Side-chain replacements in a nanobody against a SET domain methyltransferase

The target, a SET domain-containing protein-lysine N-methyltransferase from Nitrospinota (possibly one domain of it): MKLKEGDSLFDPMSRNNGEVTKIINHPNGKLVTIRWRVDDHLPHDTEHFYSKIVKSIKKGEIEHTPSSEN

The starting nanobody: QVKLEESGGGSVQAGGSLRLSCAASGHIDSNKIMGWFRQVPGKEREGVARIYIGDGRTWYADSVRDRFTISQDNAKNTVYLQMNSLKLEDTAIYYCTLWDSIFSVLLYDLGVWGQGTQVTVSS

Here is the predicted structure of the unmutated complex.
């Protein structure tokens, strides 16, 4: 599976809704910025290695919904 | 600040059972997630099981599914991890965790953590 900017992420335990807003290349791997939106709270941004997010999706911790954009 | 106290760790033969307990020092709001991580020295911590306090929904790692069960006793501010059919690979330090559901599991380090309890499975 591949992550791209604009993709949606969902954490079913916490019911957090996330959007991949930025993916950048670094020597140690791709870094991914996610903007999380949770009811009644201001959005917050987190940054993770691409591989960590993919591992969480494979473990069923995070659900991935690709955007309609390429 | 809520504090977490783990108990129930120890040594057991493969195929055996243990039950871990994690008592919180105060009331746990319904918007909290409690759970267990484990760590083998020299390796990354891995999630084992989680429970959402408000409605009891759960998550389990594939390696423990059908062998481990997480449960809660809200009157005691306590969660339990029943570990059945234990294997050598289950040997690790088990940490109880608590975090606010506003944060994704990707931020597991921001929560409250217990001191850990050793589980050792021998053949």
């Amino acid at each position: 599976m591949k992550l791209k900017e604009g993709d949606s992420l969902f954490d079913p335990m916490s019911r957090n809704n996330g959007e991949v807003t930025k993916i950048i290349n670094h020597p140690n791997g791709k870094l991914v910025t996610i903007r999380w939106r949770v009811d009644d709270h201001l959005p917050h941004d987190t940054e993770h290695f691409y591989s960590k997010i993919v591992k969480s999706i494979k473990k069923g911790e995070i659900e991935h919904t690709p955007s309609s954009e390429n | 600040q809520v504090k977490l106290e783990e108990s129930g760790g120890g040594s057991v033969q493969a195929g055996g059972s243990l039950r871990l307990s994690c008592a919180a020092s105060g009331h746990i709001d319904s918007n909290k997630i409690m759970g267990w991580f484990r760590q083998v020295p020299g390796k990354e911590r891995e999630g084992v099981a989680r429970i959402y306090i408000g409605d009891g929904r759960t998550w389990y790692a594939d390696s423990v599914r059908d062998r481990f069960t997480i449960s809660q006793d809200n009157a005691k501010n306590t969660v339990y991890l029943q570990m059945n059919s234990l294997k050598l690979e289950d040997t690790a330090i088990y940490y109880c965790t608590l975090w606010d559901s506003i944060f994704s599991v990707l931020l597991y380090d921001l929560g409250v953590w217990g001191q850990g309890t050793q589980v050792t499975v021998s053949s």

Numbering is sequential along each chain, not an antibody scheme. Nothing here has been made or assayed, so all structures and outcomes are computed.

The site combines a target loop (P12, M13, S14), strands carrying D11, R15, N16, W36, T46 and H48, a helix bearing K52 and I53, and loop residues V38, H41, E61 and I62. The nanobody's CDR1 and CDR2 gather around M13, with CDR2 also reaching R15 and E61. CDR3 runs across the strands to the helix. The starting design is the first running best.

The first candidate combines D55L, I102L and L107F, and predicted binding worsens. In the running best, D55 forms a salt bridge with target R15, I102 rests on target V38 and H41, and L107 lies against target T46 and H48. The candidate has no reliable pose. Leucine cannot keep the salt bridge, though any of the replacements could be responsible.

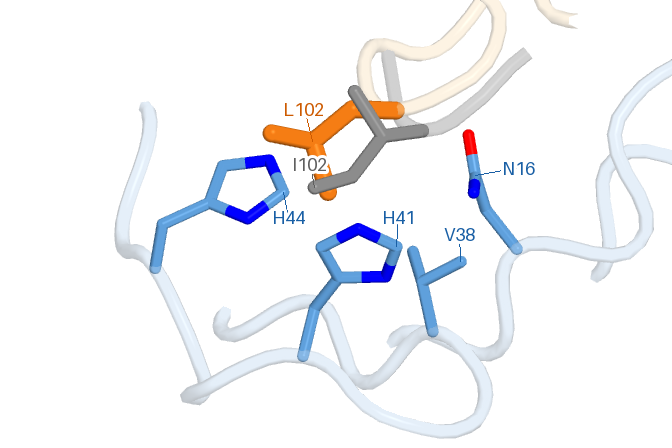
I102L near target N16, V38, H41 and H44, with the old side chain gray, the new one orange and target residues blue. Each close-up shows one of several predicted models, with close polar atoms joined by dashes; the description keeps to bonds found in a majority of the models.

If Y52D is made in CDR2, binding is likely to be poorer. Y52 only grazes target M13, yet with aspartate the complex becomes uncertain. A charge may sit badly beside methionine, or the ring may support the loop.

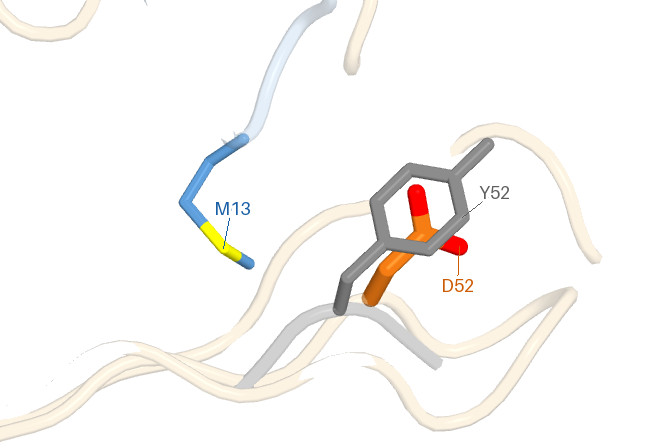
Y52D beside target M13.

Given R50A, the model expects diminished binding. R50 in CDR2 leans on target E61 and pairs with its charge. Alanine offers neither reach nor charge, which may explain why no dependable pose emerges.

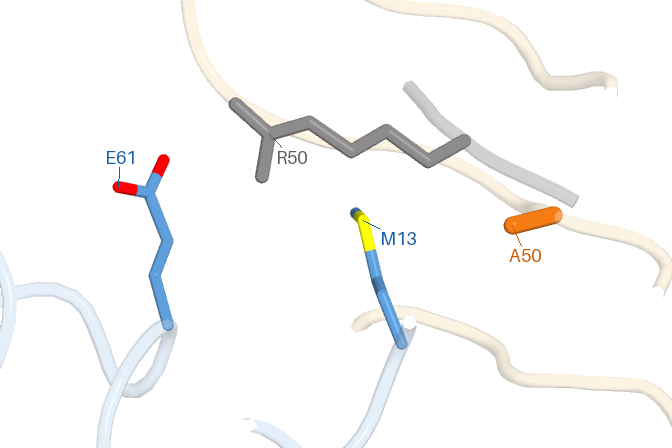
R50A with target M13 and E61.

Next come R50H and W59Y, and predicted binding worsens. Histidine is shorter than arginine and mostly neutral, a weak partner for target E61, while tyrosine offers less surface than the tryptophan covering target M13 and E61. The new contacts are unresolved, and the two effects cannot be separated.

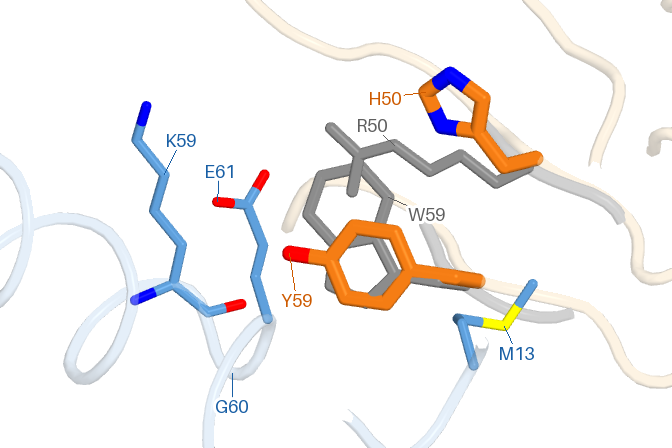
W59Y and R50H, laid onto the earlier design's pose, with target M13, K59, G60 and E61.

If R50D and T58D are made, binding is likely to be far poorer, with no trustworthy placement. T58 hardly meets target M13. Both replacements add negative charge, and position 50 faces target E61, so repulsion plausibly takes the place of attraction.

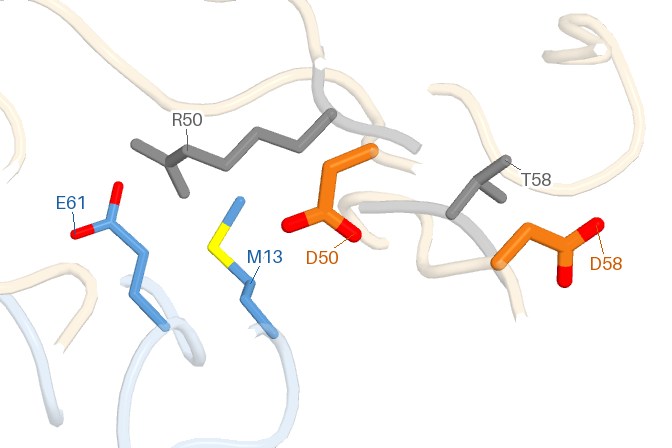
R50D and T58D near target M13 and E61.

Given I102F and S104T in CDR3, the model expects improved binding. F102 keeps the contacts with target V38 and H41 and extends to H44, as suits a broad ring among histidines. T104 stays on target W36. The hydrogen bonds from these positions to target N16 and D11 drop out, and binder I33 leaves target S14, while binder Y52 settles on M13. Better packing may outweigh the losses. Both replacements carry forward.

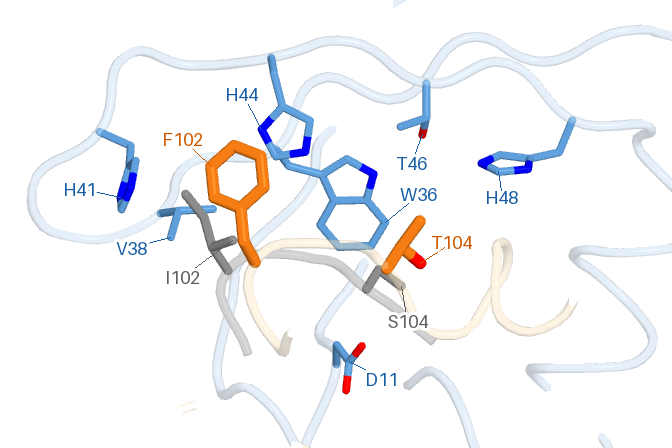
I102F and S104T among target D11, W36, V38, H41, H44, T46 and H48.

With R57Q and L107Y, predicted binding worsens sharply and the pose is indeterminate. R57 in CDR2 hydrogen-bonds to the target backbone at P12 and M13 and lies along R15, despite their like charges. Glutamine may be too short for this, or tyrosine too bulky where L107 meets target H48.

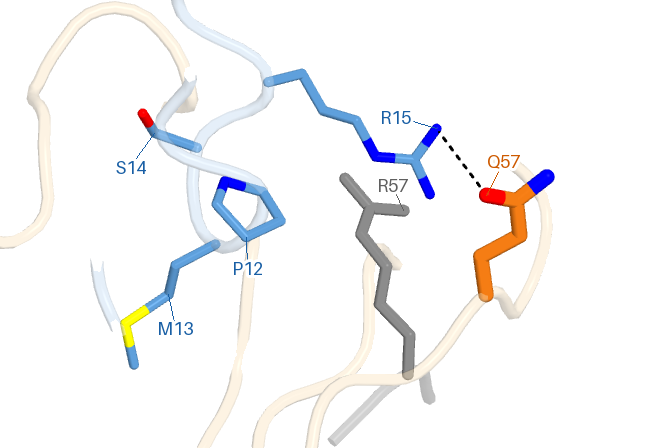
R57Q with target P12, M13, S14 and R15.

If Y52H is made, binding is likely to be comparable. Histidine only brushes target M13, where tyrosine packs, but binder I33 regains target S14, and F102 and T104 hydrogen-bond to target N16 and D11. These shifts seem to balance, and the running best keeps Y52.

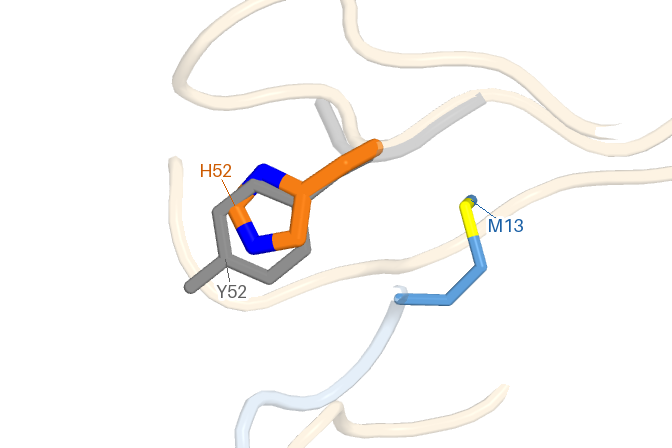
Y52H next to target M13.

Given R57K, L106A and L107F, the model expects greatly diminished binding and finds no convincing pose. Lysine keeps the charge of R57 but lacks its forked hydrogen-bonding head. Alanine removes most of the side chain that L106 sets against target H48, K52 and I53, and phenylalanine may crowd H48. The blame cannot be apportioned.

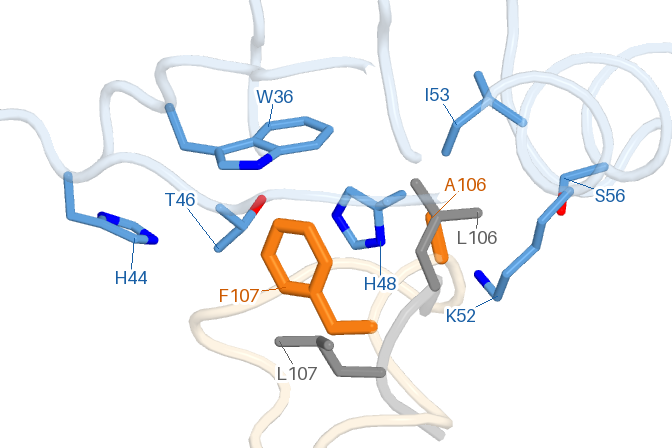
L106A and L107F facing target W36, H44, T46, H48, K52, I53 and S56.

For R50D, S101L and T104A, predicted binding falls steeply, leaving the interface undefined. Aspartate again confronts target E61. Leucine adds bulk where S101 fits against target S14 and bonds through its backbone to N16, and alanine offers target W36 less than threonine does. Each could contribute.

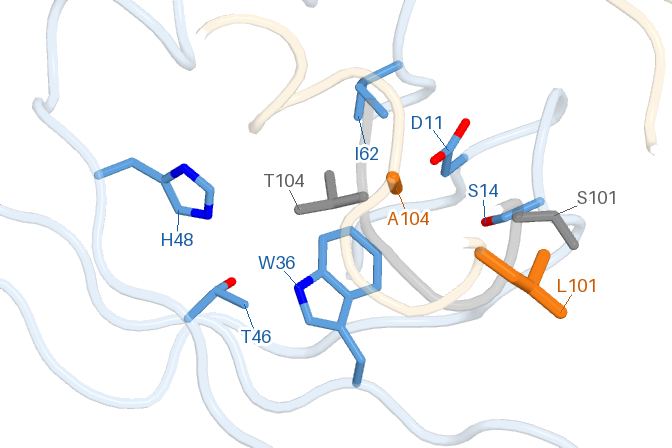
T104A and S101L with target D11, S14, W36, T46, H48 and I62.

If R57N and F102P are made, binding is likely to be much poorer, without a settled pose. Asparagine probably falls short of the target backbone at P12 and M13. Proline removes the ring lying on target V38, H41 and H44 and constrains the CDR3 backbone.

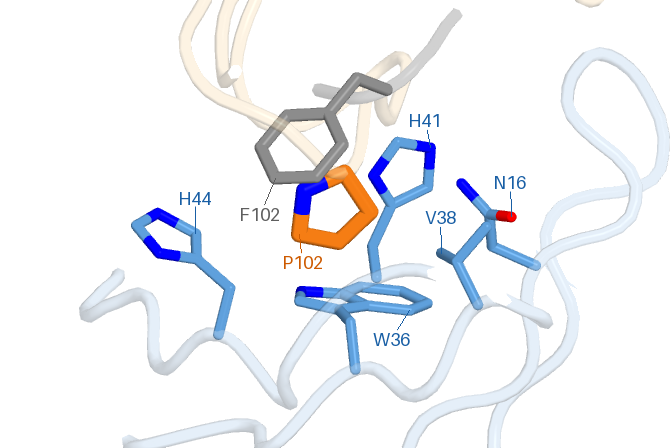
F102P near target N16, W36, V38, H41 and H44.

Given D109E in CDR3, the model expects improved binding. D109 has no persistent partner, whereas E109 forms a salt bridge with target K52. The extra methylene apparently brings the same charge within reach, and E109 joins the running best.

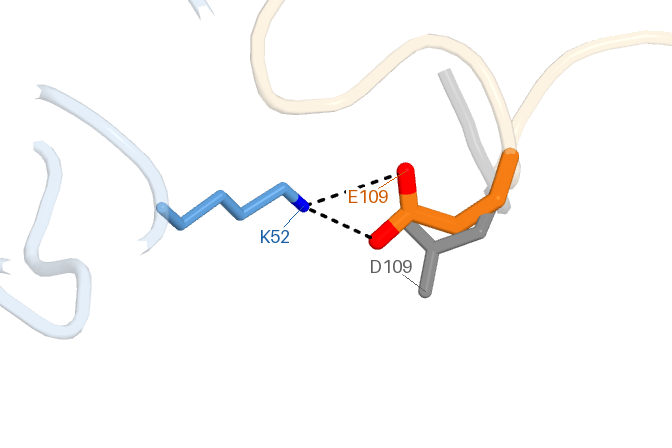
D109E and target K52.

The replacement under study is now T104K, and predicted binding worsens greatly. Threonine nestles against target W36, but the lysine candidate cannot be placed with confidence. A long, charged side chain probably does not fit here, even with target D11 nearby.

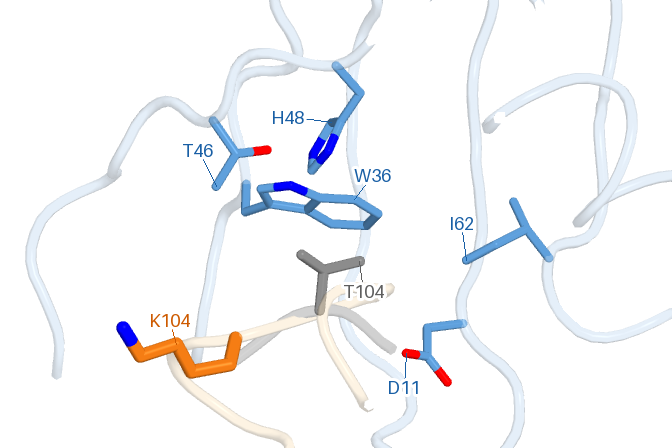
T104K, laid onto the earlier design's pose, with target D11, W36, T46, H48 and I62.

If R57E and F102E are made, binding is likely to be far poorer, and no credible pose results. Glutamate at 57 might attract target R15 but cannot donate the hydrogen bonds to the P12 and M13 backbone. At 102 it puts a charge where a ring covers target V38, H41 and H44.

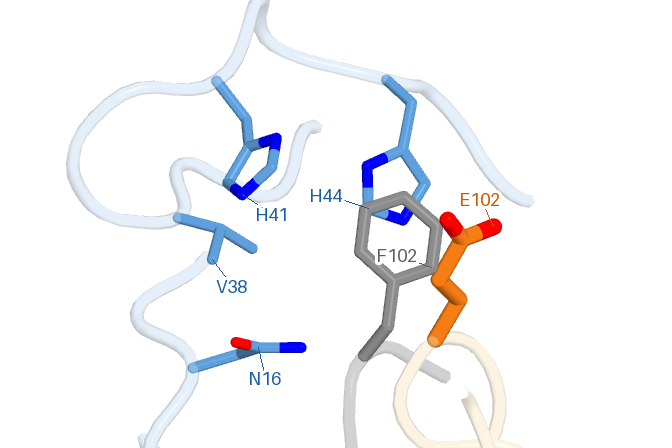
F102E with target N16, V38, H41 and H44.

Given T58Y and T104W, the model expects severely diminished binding and leaves the arrangement in doubt. T58 is marginal to target M13, while T104 sits directly on target W36. Crowding at 104 would agree with the lysine result, although T58Y may contribute.

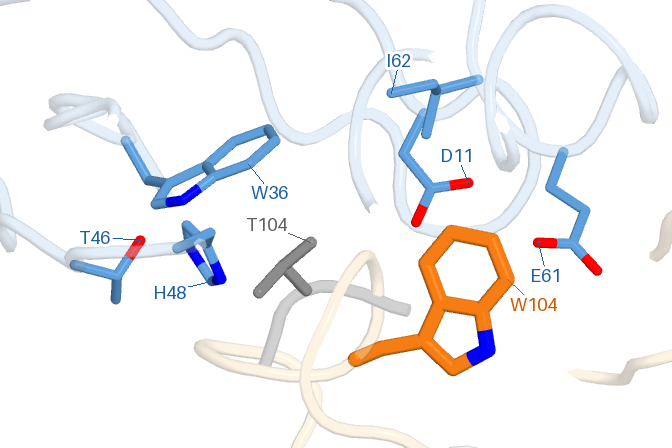
T104W among target D11, W36, T46, H48, E61 and I62.

With F103H and L107S in CDR3, predicted binding improves. F103 has no lasting contact, and H103 only skims target S14 and N16. S107 gives up leucine's packing on target H48, just grazing it and T46. Elsewhere, binder I33 regains target S14, R57 replaces Y52 in packing on target M13, and the F102 backbone bonds to target N16. The gain may therefore come from the loops reseating. Both replacements carry forward.

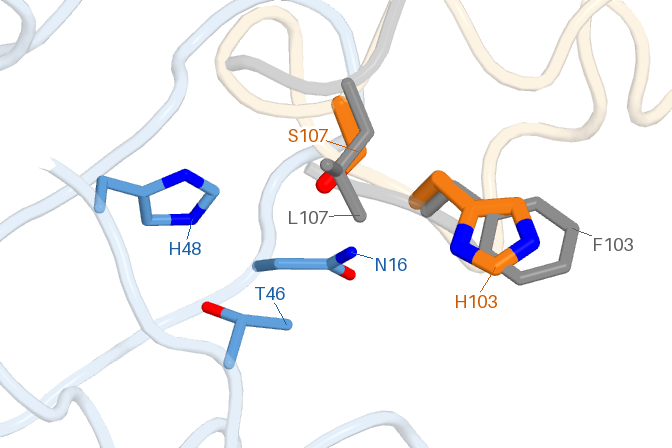
L107S and F103H near target N16, T46 and H48.

If W99V, H103F and Y108I are made in CDR3, binding is likely to be better. Position 99 has no stable target contact either way, the restored F103 skims target S14 and N16 as histidine does, and I108 loses tyrosine's faint touch on target K52. Binder W59 gains target G60, while binder R50 loses its salt bridge to E61. These contacts do not readily explain the gain. All three replacements enter the running best.

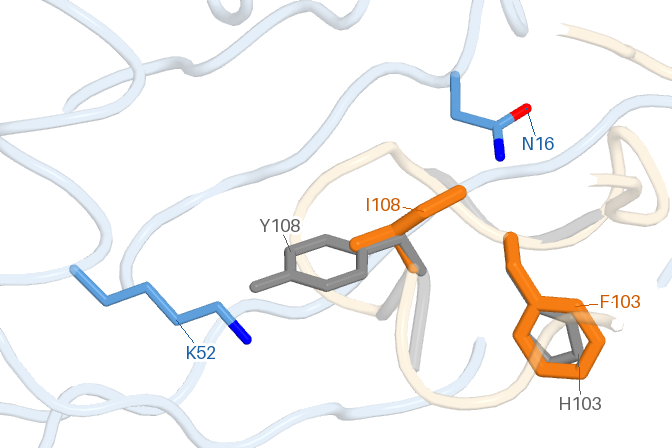
H103F and Y108I with target N16 and K52.

Given L106I, the model expects greatly diminished binding. L106 fits among target W36, H48, I53 and I62. Isoleucine keeps W36, H48 and the backbone hydrogen bond to target K52, but loses I53 and I62. Branching closer to the backbone seems to leave part of this hydrophobic pocket unfilled, and L106 stays.

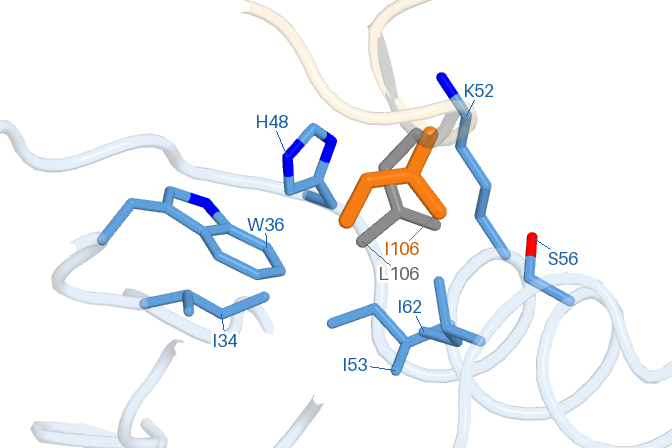
L106I among target I34, W36, H48, K52, I53, S56 and I62.

The overall best carries W99V, I102F, S104T, L107S, Y108I and D109E. It is predicted to bind far better than the start, with a confidently modelled interface: QVKLEESGGGSVQAGGSLRLSCAASGHIDSNKIMGWFRQVPGKEREGVARIYIGDGRTWYADSVRDRFTISQDNAKNTVYLQMNSLKLEDTAIYYCTLVDSFFTVLSIELGVWGQGTQVTVSS

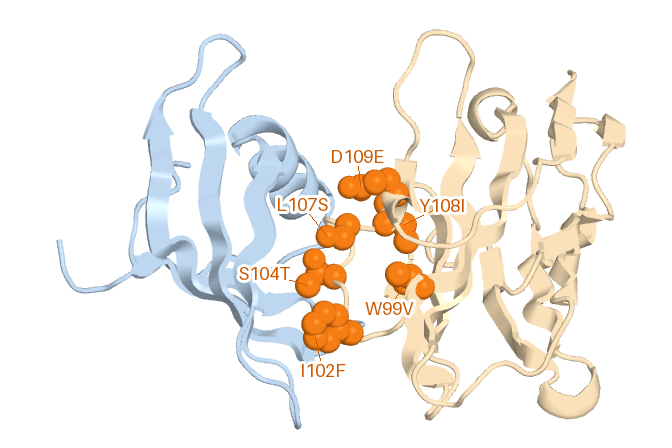
The whole final complex, with the target pale blue, the binder pale orange and side chains that differ from the start as orange spheres.

The predictions favor a CDR3 that matches the shape of the target's nonpolar surface. That means leucine at 106 among target W36, H48, I53 and I62, a small residue such as threonine at 104 on W36, and phenylalanine at 102 over V38, H41 and H44, though the last two only improve the design as a pair. Binder V105 rests on target E61 and I62, and the CDR3 backbone hydrogen-bonds to target D11, N16 and K52. Acidic side chains suit the target helix, with binder E109 reaching K52 and framework E44 pairing with K55.

Around target M13, the favored design keeps binder I33, W59 and R57, with the arginine bonding to the target backbone. Every candidate replacing R57 fares far worse in the model, though always with other changes. The predictions argue against isoleucine at 106, long or bulky side chains at 104, aspartate at 52, and probably acids at 50. Every candidate replacing R50 is also predicted to bind less well, although the final design does without its salt bridge. Serine is tolerated at 107, whereas aromatic rings there appear only in candidates with poorer predicted binding.